# Reshaping a nanobody against an I36 peptidase inhibitor

The starting design is a nanobody that sits against the strands of a family I36 peptidase inhibitor from Pilimelia terevasa. Every structure and every change in binding here comes from computation, not experiment.

Target sequence: MNRVTKMTVGASALLALLAPAVPANAADSALGWDCPEGKSCYYDGHEGTGRFWVAPSCGSFDLGRMNPPQNDKLNSVRNRGSGKVHLYNWIGSWDHVANFYPDSAGNLPQSVSNIVDRVVIDC

Starting nanobody: EVQLVESGGGLVQAGGSLRLSCAASGSNFSRRPVGWYRQAPGKQRVVVASISRFGVTNYSNSVKGRFTISRDNAKNTVYLQMNSLKPEDTAVYYCWLEPRIFLEYWGQGTQVTVSS

This is the structural model for those sequences.
């Protein structure tokens, strides 16, 4: 029984010949939402892409006082920490934009994209 | 005073869908974050989803991609569309309004039971 089907037992030959190798790191980056356990993470893009900041602790953080400044850049948040995250925009006073609860994530819609100036994280 | 009344719970098979509603009475509904949390038997309450006055939504990791929160300020109502339900989604679901000061408001809850 020397049938051609024995030559195709290697399903890998059918499937692997033309598949480009995708580096594991590139695939992880394309999925977004990378965030260390116990931390909250802040992204320039939607769906957790373009992480620009990981909060070092609970407390209050003015994004515009960073070097380089990171205010007016935020478009998504992932909160893997235990403290509620509060987002504020400066408009002559602190205007509350949203909360992000522990173990939550989400995007900022167009109306409040790129406006957040302050992050407060409950201790 | 604010009163919240949840509805839309029930028994559904795994893979099914339910839509929860929470009707709010009282002032400032449109100005306050609203959300849903759930409590399964013997478990602590956990936040499932919330939506801010600007429409910023956030979801717990366990429901992201399956549940959608929305609000209708004209009707003072918040909705939770629950798709692709799993047995682990079985819980009493409560809506709540973020307190302005120290007054938290939540409803009496609606039971969701997902059978395998």
């Amino acid at each position: 029984m020397n049938r051609v089907t024995k030559m195709t037992v290697g399903a890998s030959a059918l499937l692997a010949l033309l598949a480009p190798a995708v580096p594991a790191n590139a695939a992880d980056s394309a999925l977004g939402w990378d965030c260390p356990e116990g931390k909250s993470c802040y992204y320039d893009g939607h769906e957790g892409t373009g992480r620009f900041w990981v909060a070092p602790s609970c407390g209050s953080f003015d994004l515009g006082r960073m070097n380089p400044p990171q205010n007016d850049k935020l478009n998504s948040v992932r909160n893997r920490g235990s403290g509620k995250v509060h987002l504020y925009n400066w408009i002559g006073s602190w205007d509350h934009v949203a909360n992000f609860y522990p173990d939550s994530a989400g995007n900022l819609p167009q109306s409040v994209s790129n406006i957040v100036d302050r992050v407060v994280i409950d201790c | 005073e604010v009163q919240l009344v949840e509805s839309g719970g029930g028994l559904v098979q795994a893979g099914g869908s339910l839509r929860l509603s929470c009707a709010a009475s009282g002032s400032n509904f449109s100005r306050r974050p609203v959300g849903w949390y759930r409590q399964a038997p013997g478990k602590q309450r956990v936040v499932v989803a919330s939506i801010s006055r600007f429409g910023v939504t956030n979801y717990s990791n366990s429901v992201k991609g399956r549940f959608t929160i929305s609000r209708d300020n004209a009707k003072n109502t918040v909705y939770l569309q629950m798709n692709s339900l799993k047995p682990e989604d079985t819980a009493v679901y409560y809506c709540w309004l973020e307190p302005r000061i120290f007054l938290e408001y939540w409803g009496q809850g609606t039971q969701v039971t997902v059978s395998s």

Residues are numbered sequentially along each chain, with no antibody scheme. The binder's CDR2 lies along the target from D95 to A105, mixing hydrogen bonds with hydrophobic packing. Binder residues V47, S50 and W96 gather around target Y101, while binder R53, K64 and E98 form salt bridges to target D95, E47 and K84, respectively.

Each variant places substitutions in the best binder so far, called the template, and is compared with it.

## F54Y/E98Q/F102Y

Binder F54 rests on target V97 and V112, binder E98 pairs with target K84 and hydrogen bonds to N99 and Y101, and binder F102 has no steady contact. Is F54Y/E98Q/F102Y a gain, a loss or a wash?

A large predicted loss, with no reliable binding position. Glutamine gives up the salt bridge, but with three simultaneous substitutions the cause stays open. The starting design remains the template.

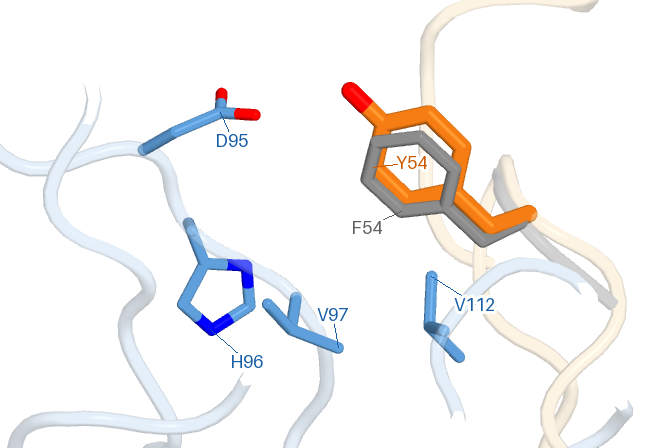
F54Y, overlaid on the template's pose near target D95, V97 and V112, with the old side chain gray, the new one orange and target residues blue. Dashes in these pictures mark polar contacts in a single prediction; the description keeps to bonds found in a majority of the models.

## S50L/S52A

Binder S50 touches target Y101, and binder S52 hydrogen bonds to the backbone of target V97 while lying against A98. Does S50L/S52A strengthen the hold?

No, predicted binding gets much weaker, and the complex becomes uncertain. Alanine cannot make the serine's hydrogen bond, and leucine may crowd Y101; either could be responsible.

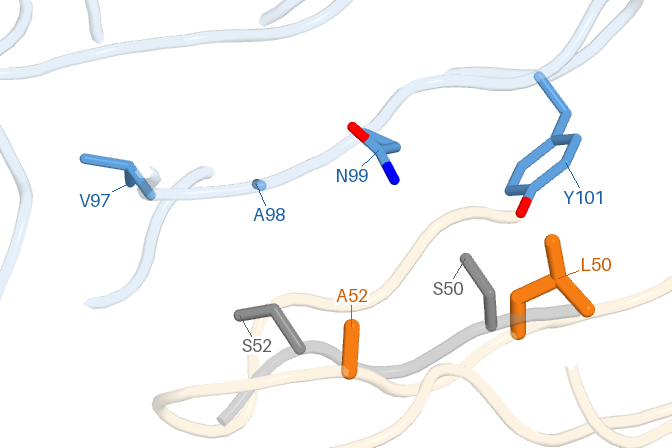
S50L/S52A beside target V97, A98 and Y101.

## S52Y/V56L

This variant enlarges both S52 and binder V56, which nestles against target A98, F100 and P109. Is S52Y/V56L an improvement?

No, it is a big step backward in the model, which finds no convincing fit. Extra bulk at either site could push CDR2 off the target strand.

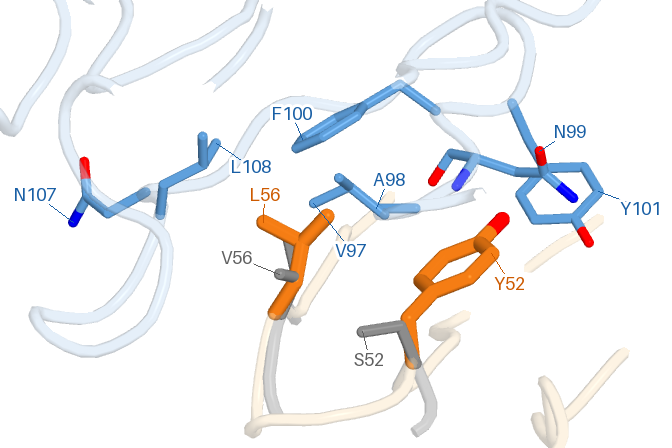
S52Y/V56L, overlaid on the template's pose near target V97, A98 and F100.

## V56F

Here only the valine against target A98, F100 and P109 changes. How does V56F look for binding?

Poor: predicted binding deteriorates sharply, leaving no dependable pose. The patch is hydrophobic, but it seems to suit a compact, branched side chain better than a ring.

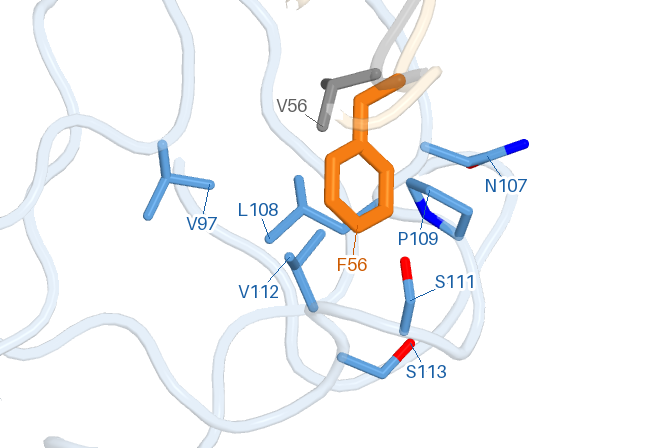
V56F, overlaid on the template's pose near target V97, L108, P109 and V112.

## S52F

Phenylalanine replaces just the serine bonded to the target's V97 backbone. Would S52F hurt binding?

Yes, it is predicted to hurt badly, and the binder's placement becomes doubtful. A side chain this close to the target backbone probably has little room, and phenylalanine also lacks the hydroxyl.

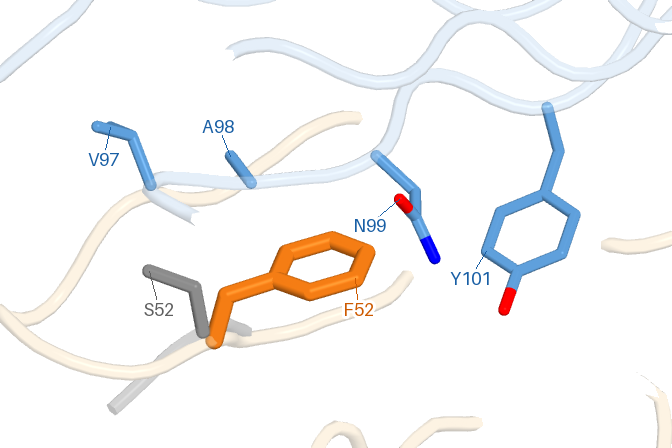
S52F beside target V97, A98 and N99.

## E98Y

Binder E98 reaches target K84, N99 and Y101. Quick check on E98Y: gain, loss or wash?

A heavy computed loss, without a trustworthy complex. Tyrosine removes the charge and puts a rigid ring among closely set polar partners, and either change may matter.

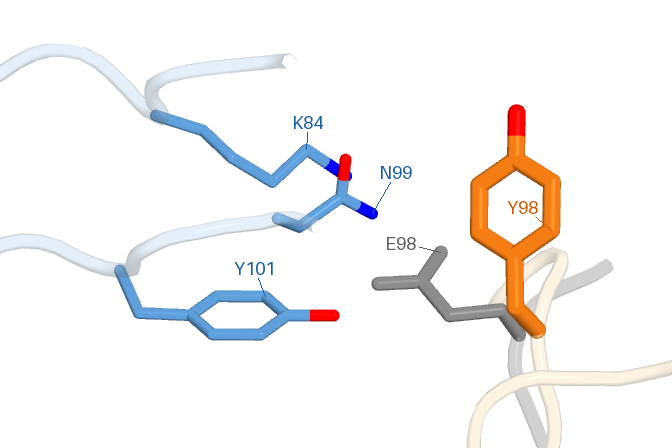
E98Y, overlaid on the template's pose near target K84, N99 and Y101.

## N58A/E98Q/F102Y

Binder N58 hydrogen bonds to target S104 and the N99 backbone, and leans on F100 and S104. This variant also changes E98, the partner of target K84, and the unengaged F102. Does N58A/E98Q/F102Y strengthen the hold?

Yes, it strengthens predicted binding and becomes the template. A58 keeps only the contact with target F100, Q98 merely grazes the old partners of E98, and Y102 finds no steady contact. Binder K64 also leaves target A105.

These thinner contacts do not explain the gain. E98Q/F102Y fared badly alongside F54Y, so context evidently matters. Alanine may sit more comfortably against F100, but it is not tested alone.

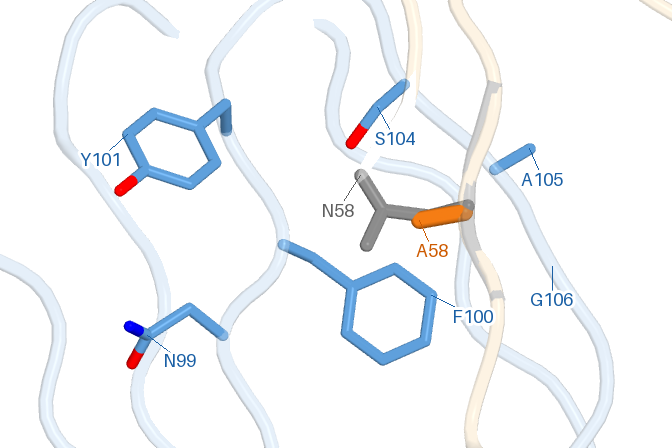
N58A beside target N99, F100 and S104.

## S52R/F54R/E104Q

Binder S52 holds the target's V97 backbone, binder F54 covers target V97 and V112, and binder E104 has no regular partner. Is S52R/F54R/E104Q an improvement on the new template?

No, the model puts it far behind and cannot place it reliably. Long, charged arginines seem ill suited to a snug site and a valine patch, though the substitutions cannot be separated.

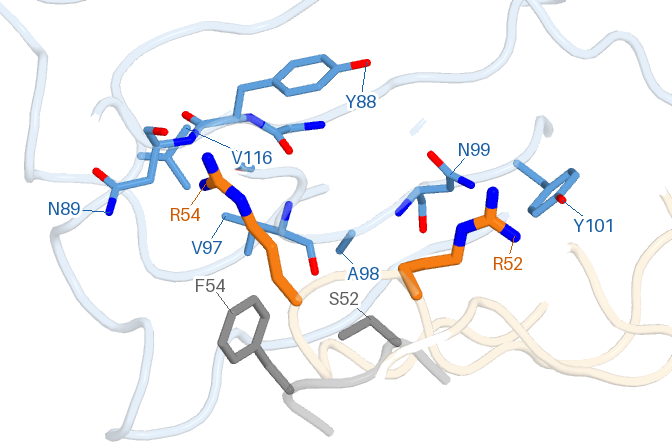
S52R/F54R, overlaid on the template's pose near target D95, V97 and A98.

## Y59N/R100K/I101T

Binder Y59 makes a backbone-to-backbone hydrogen bond with target A105, while binder R100 and I101 lack steady contacts. How does Y59N/R100K/I101T look?

Poor, with much weaker predicted binding and no settled pose. Asparagine can offer the same backbone bond, so the contacts give no clear reason. These side chains may help shape the binder's loops.

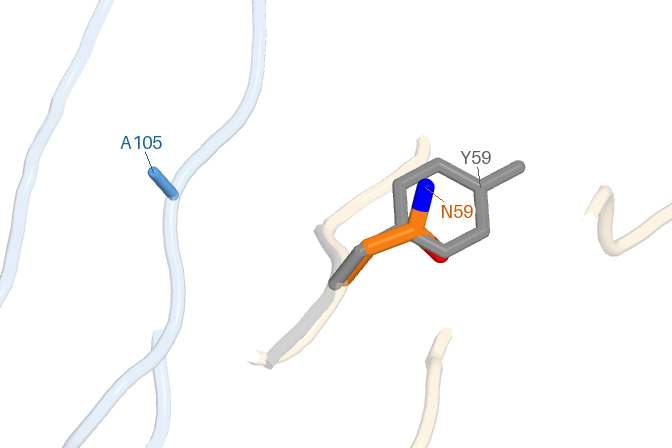
Y59N, overlaid on the template's pose near target A105.

## V56W/E104V

Binder V56 sits on target A98, F100 and P109, and binder E104 is unengaged. Would V56W/E104V hurt?

Yes, it is expected to hurt greatly, and no credible complex emerges. As with V56F, crowding is plausible, although E104V may contribute.

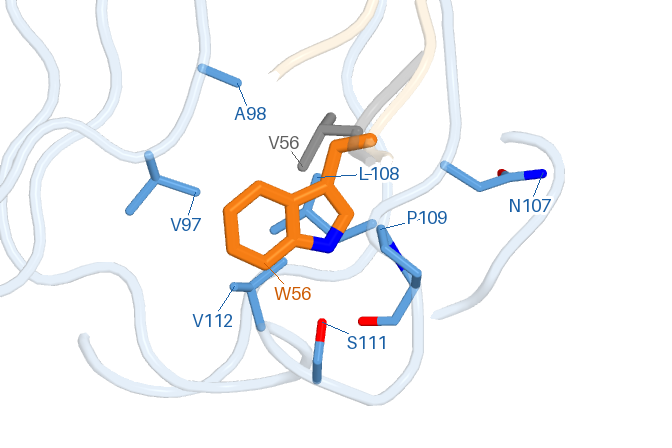
V56W, overlaid on the template's pose near target A98, L108 and P109.

## E104F

Binder E104, with no consistent target contact, now changes alone. Is E104F a gain, a loss or a wash?

A large modelled loss, with the pose in doubt. The template's contacts do not account for it, but every variant replacing this glutamate fares badly, hinting that its charge is useful.

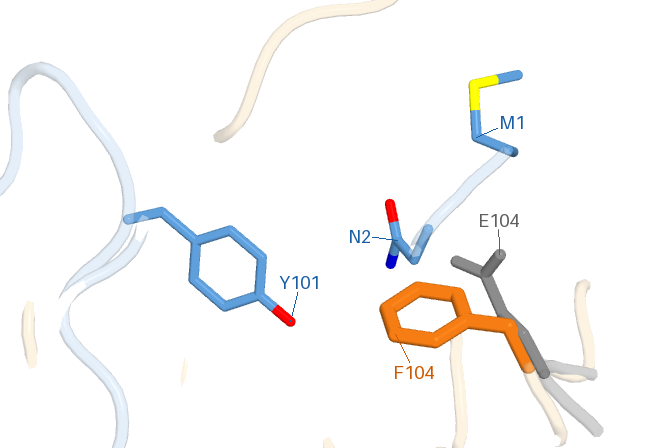
E104F, overlaid on the template's pose near target M1, N2 and Y101.

## A58G

Binder A58 presses its methyl group against target F100. Does A58G strengthen the hold?

No, computed binding weakens greatly, and the binder has no clear placement. Glycine removes that packing and loosens the backbone, both plausible costs in a strand lying against the target.

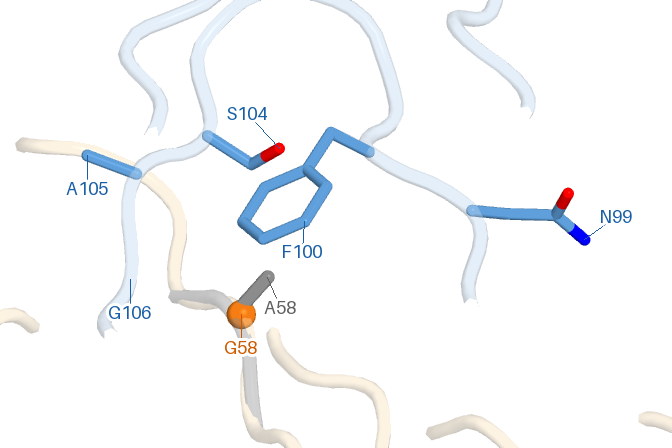
A58G, overlaid on the template's pose near target N99, F100 and S104.

## S52M/A58Q/Y102W

Binder S52 bonds to the target's V97 backbone, binder A58 touches target F100, and binder Y102 has no steady partner. Is S52M/A58Q/Y102W an improvement?

No, it is a long predicted step backward, with no convincing pose. All three side chains grow, and losing the serine fits the earlier results at 52, though nothing isolates it here.

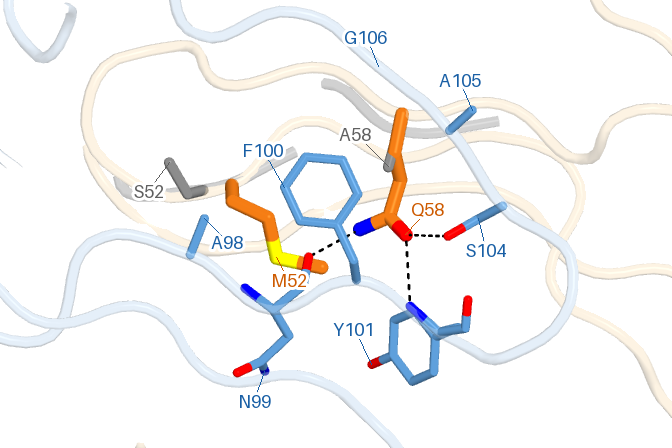
S52M/A58Q beside target A98, N99, F100 and S104.

## A58E/Y102W

This variant leaves S52 alone, changing A58 against target F100 and the unengaged Y102. How does A58E/Y102W look?

Poor: modelled binding falls steeply and the complex is uncertain. Burying a charge beside F100 could be costly, but Y102W, shared with the previous variant, is also a suspect.

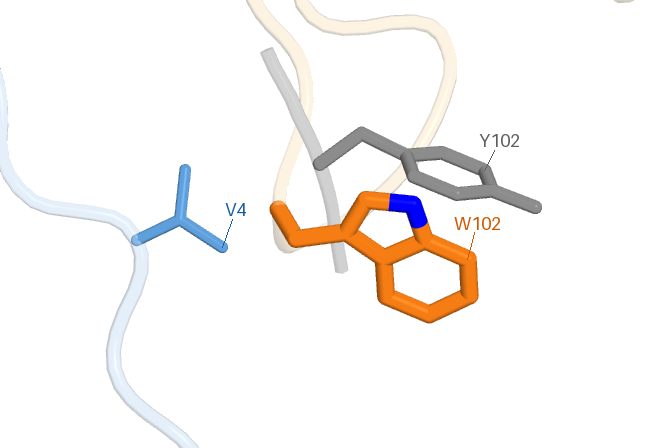
Y102W, overlaid on the template's pose near target V4.

## R100Y

Binder R100 lies in CDR3 without a steady target contact. Would R100Y hurt?

Yes, it is predicted to hurt severely, leaving no dependable fit. No lost contact explains this; an altered CDR3 shape is one possibility.

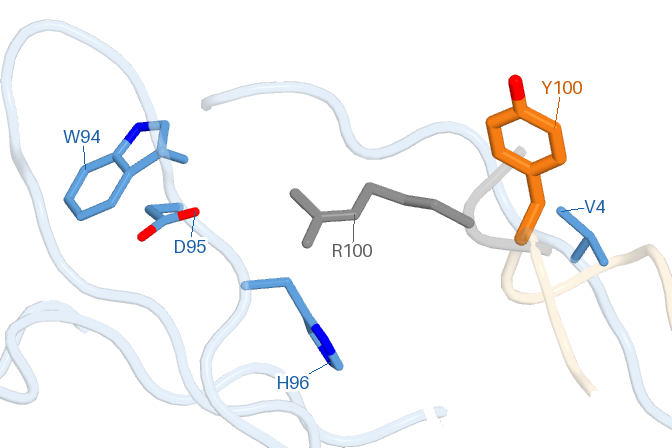
R100Y, overlaid on the template's pose near target W94, D95 and H96.

## R53Y/W96Y

Binder R53 forms a salt bridge with target D95, and binder W96 lies against target Y101. Is R53Y/W96Y a gain, a loss or a wash?

A large predicted loss, with no reliable pose. The smaller ring at 96 may support Y101 less well, but the effect of tyrosine at 53 cannot be separated out.

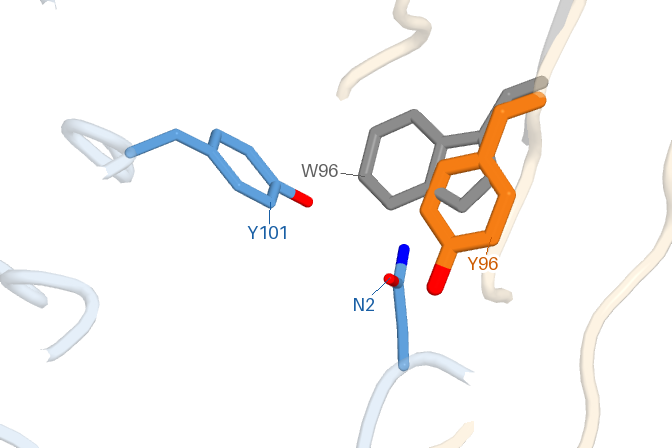
W96Y, overlaid on the template's pose near target N2 and Y101.

## R53G/F54Y

Binder R53 pairs with target D95, and its neighbor F54 covers target V97 and V112. Does R53G/F54Y strengthen the hold?

Yes, predicted binding is much stronger, and this variant becomes the template. G53 makes no steady contact. Y54 keeps the packing on both valines and also rests against D95 and hydrogen bonds to it.

F54Y was part of a large loss when R53 and N58 were present. Perhaps removing the arginine frees D95 for the tyrosine, or glycine lets the loop adjust. The credit belongs to the pair.

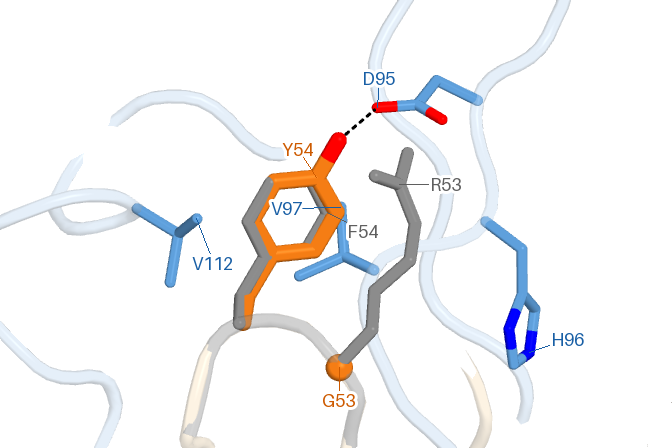
R53G/F54Y beside target D95, H96, V97 and V112.

## P99V

Binder P99, in CDR3, has no steady target contact. Is P99V an improvement?

Yes, it is a predicted improvement and is carried forward. V99 has no steady contact either, so the effect is probably indirect: releasing proline's backbone constraint may let neighboring residues settle against the target.

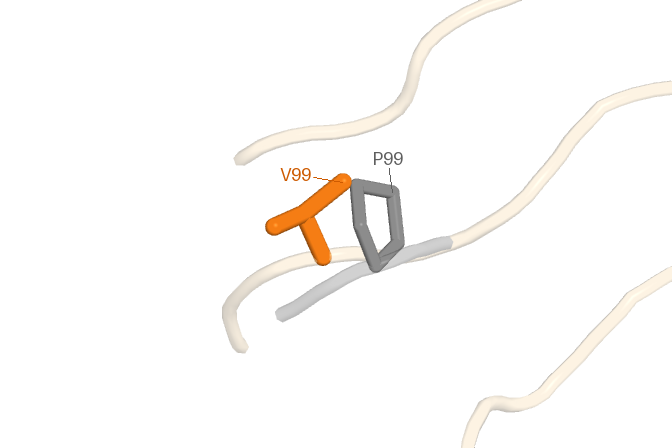
P99V, with no target residue close enough to be drawn.

## R53G/F54Y/N58A/E98Q/P99V/F102Y together

The best design carries these six substitutions. It is predicted to bind far better than the start, with a confidently modelled interface.

Final nanobody: EVQLVESGGGLVQAGGSLRLSCAASGSNFSRRPVGWYRQAPGKQRVVVASISGYGVTAYSNSVKGRFTISRDNAKNTVYLQMNSLKPEDTAVYYCWLQVRIYLEYWGQGTQVTVSS

Its CDR3 is more broadly engaged. Binder Q98 hydrogen bonds to target N99, binder I101 rests on target H86, and binder Y102 touches and hydrogen bonds to target D122. Binder E104 now forms the salt bridge to target K84 and a hydrogen bond to Y101, roles that began with E98.

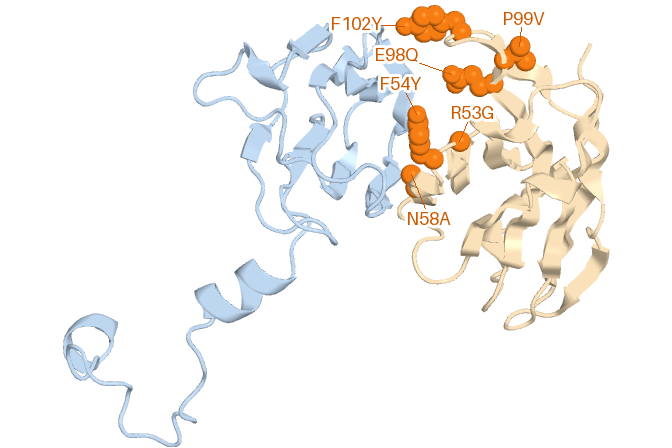
The final complex, with the target pale blue, the binder pale orange and side chains that differ from the start as orange spheres.

## What this target wants

The predictions favor a close-fitting CDR2 along the target strand. That means serine at binder 52 for the V97 backbone, compact valine at 56 for A98, F100 and P109, and alanine at 58 against F100. Tyrosine at 54, paired with glycine at 53, serves both polar D95 and hydrophobic V97 and V112. The backbones of binder Y59 and N61 hold target A105 and D103.

Around target Y101, the favored design keeps binder V47, S50 and W96. In CDR3 it offers an amide at 98, valine in place of proline at 99, a hydrophobic side chain at 101, tyrosine at 102 and an acid at 104 for target K84.

The predictions argue against bulk at binder 52 and 56, glycine at 58, tyrosine at 98 or 100, and phenylalanine at 104. They also caution against treating a residue without steady contacts as free to change, or dismissing a substitution on the evidence of one combination.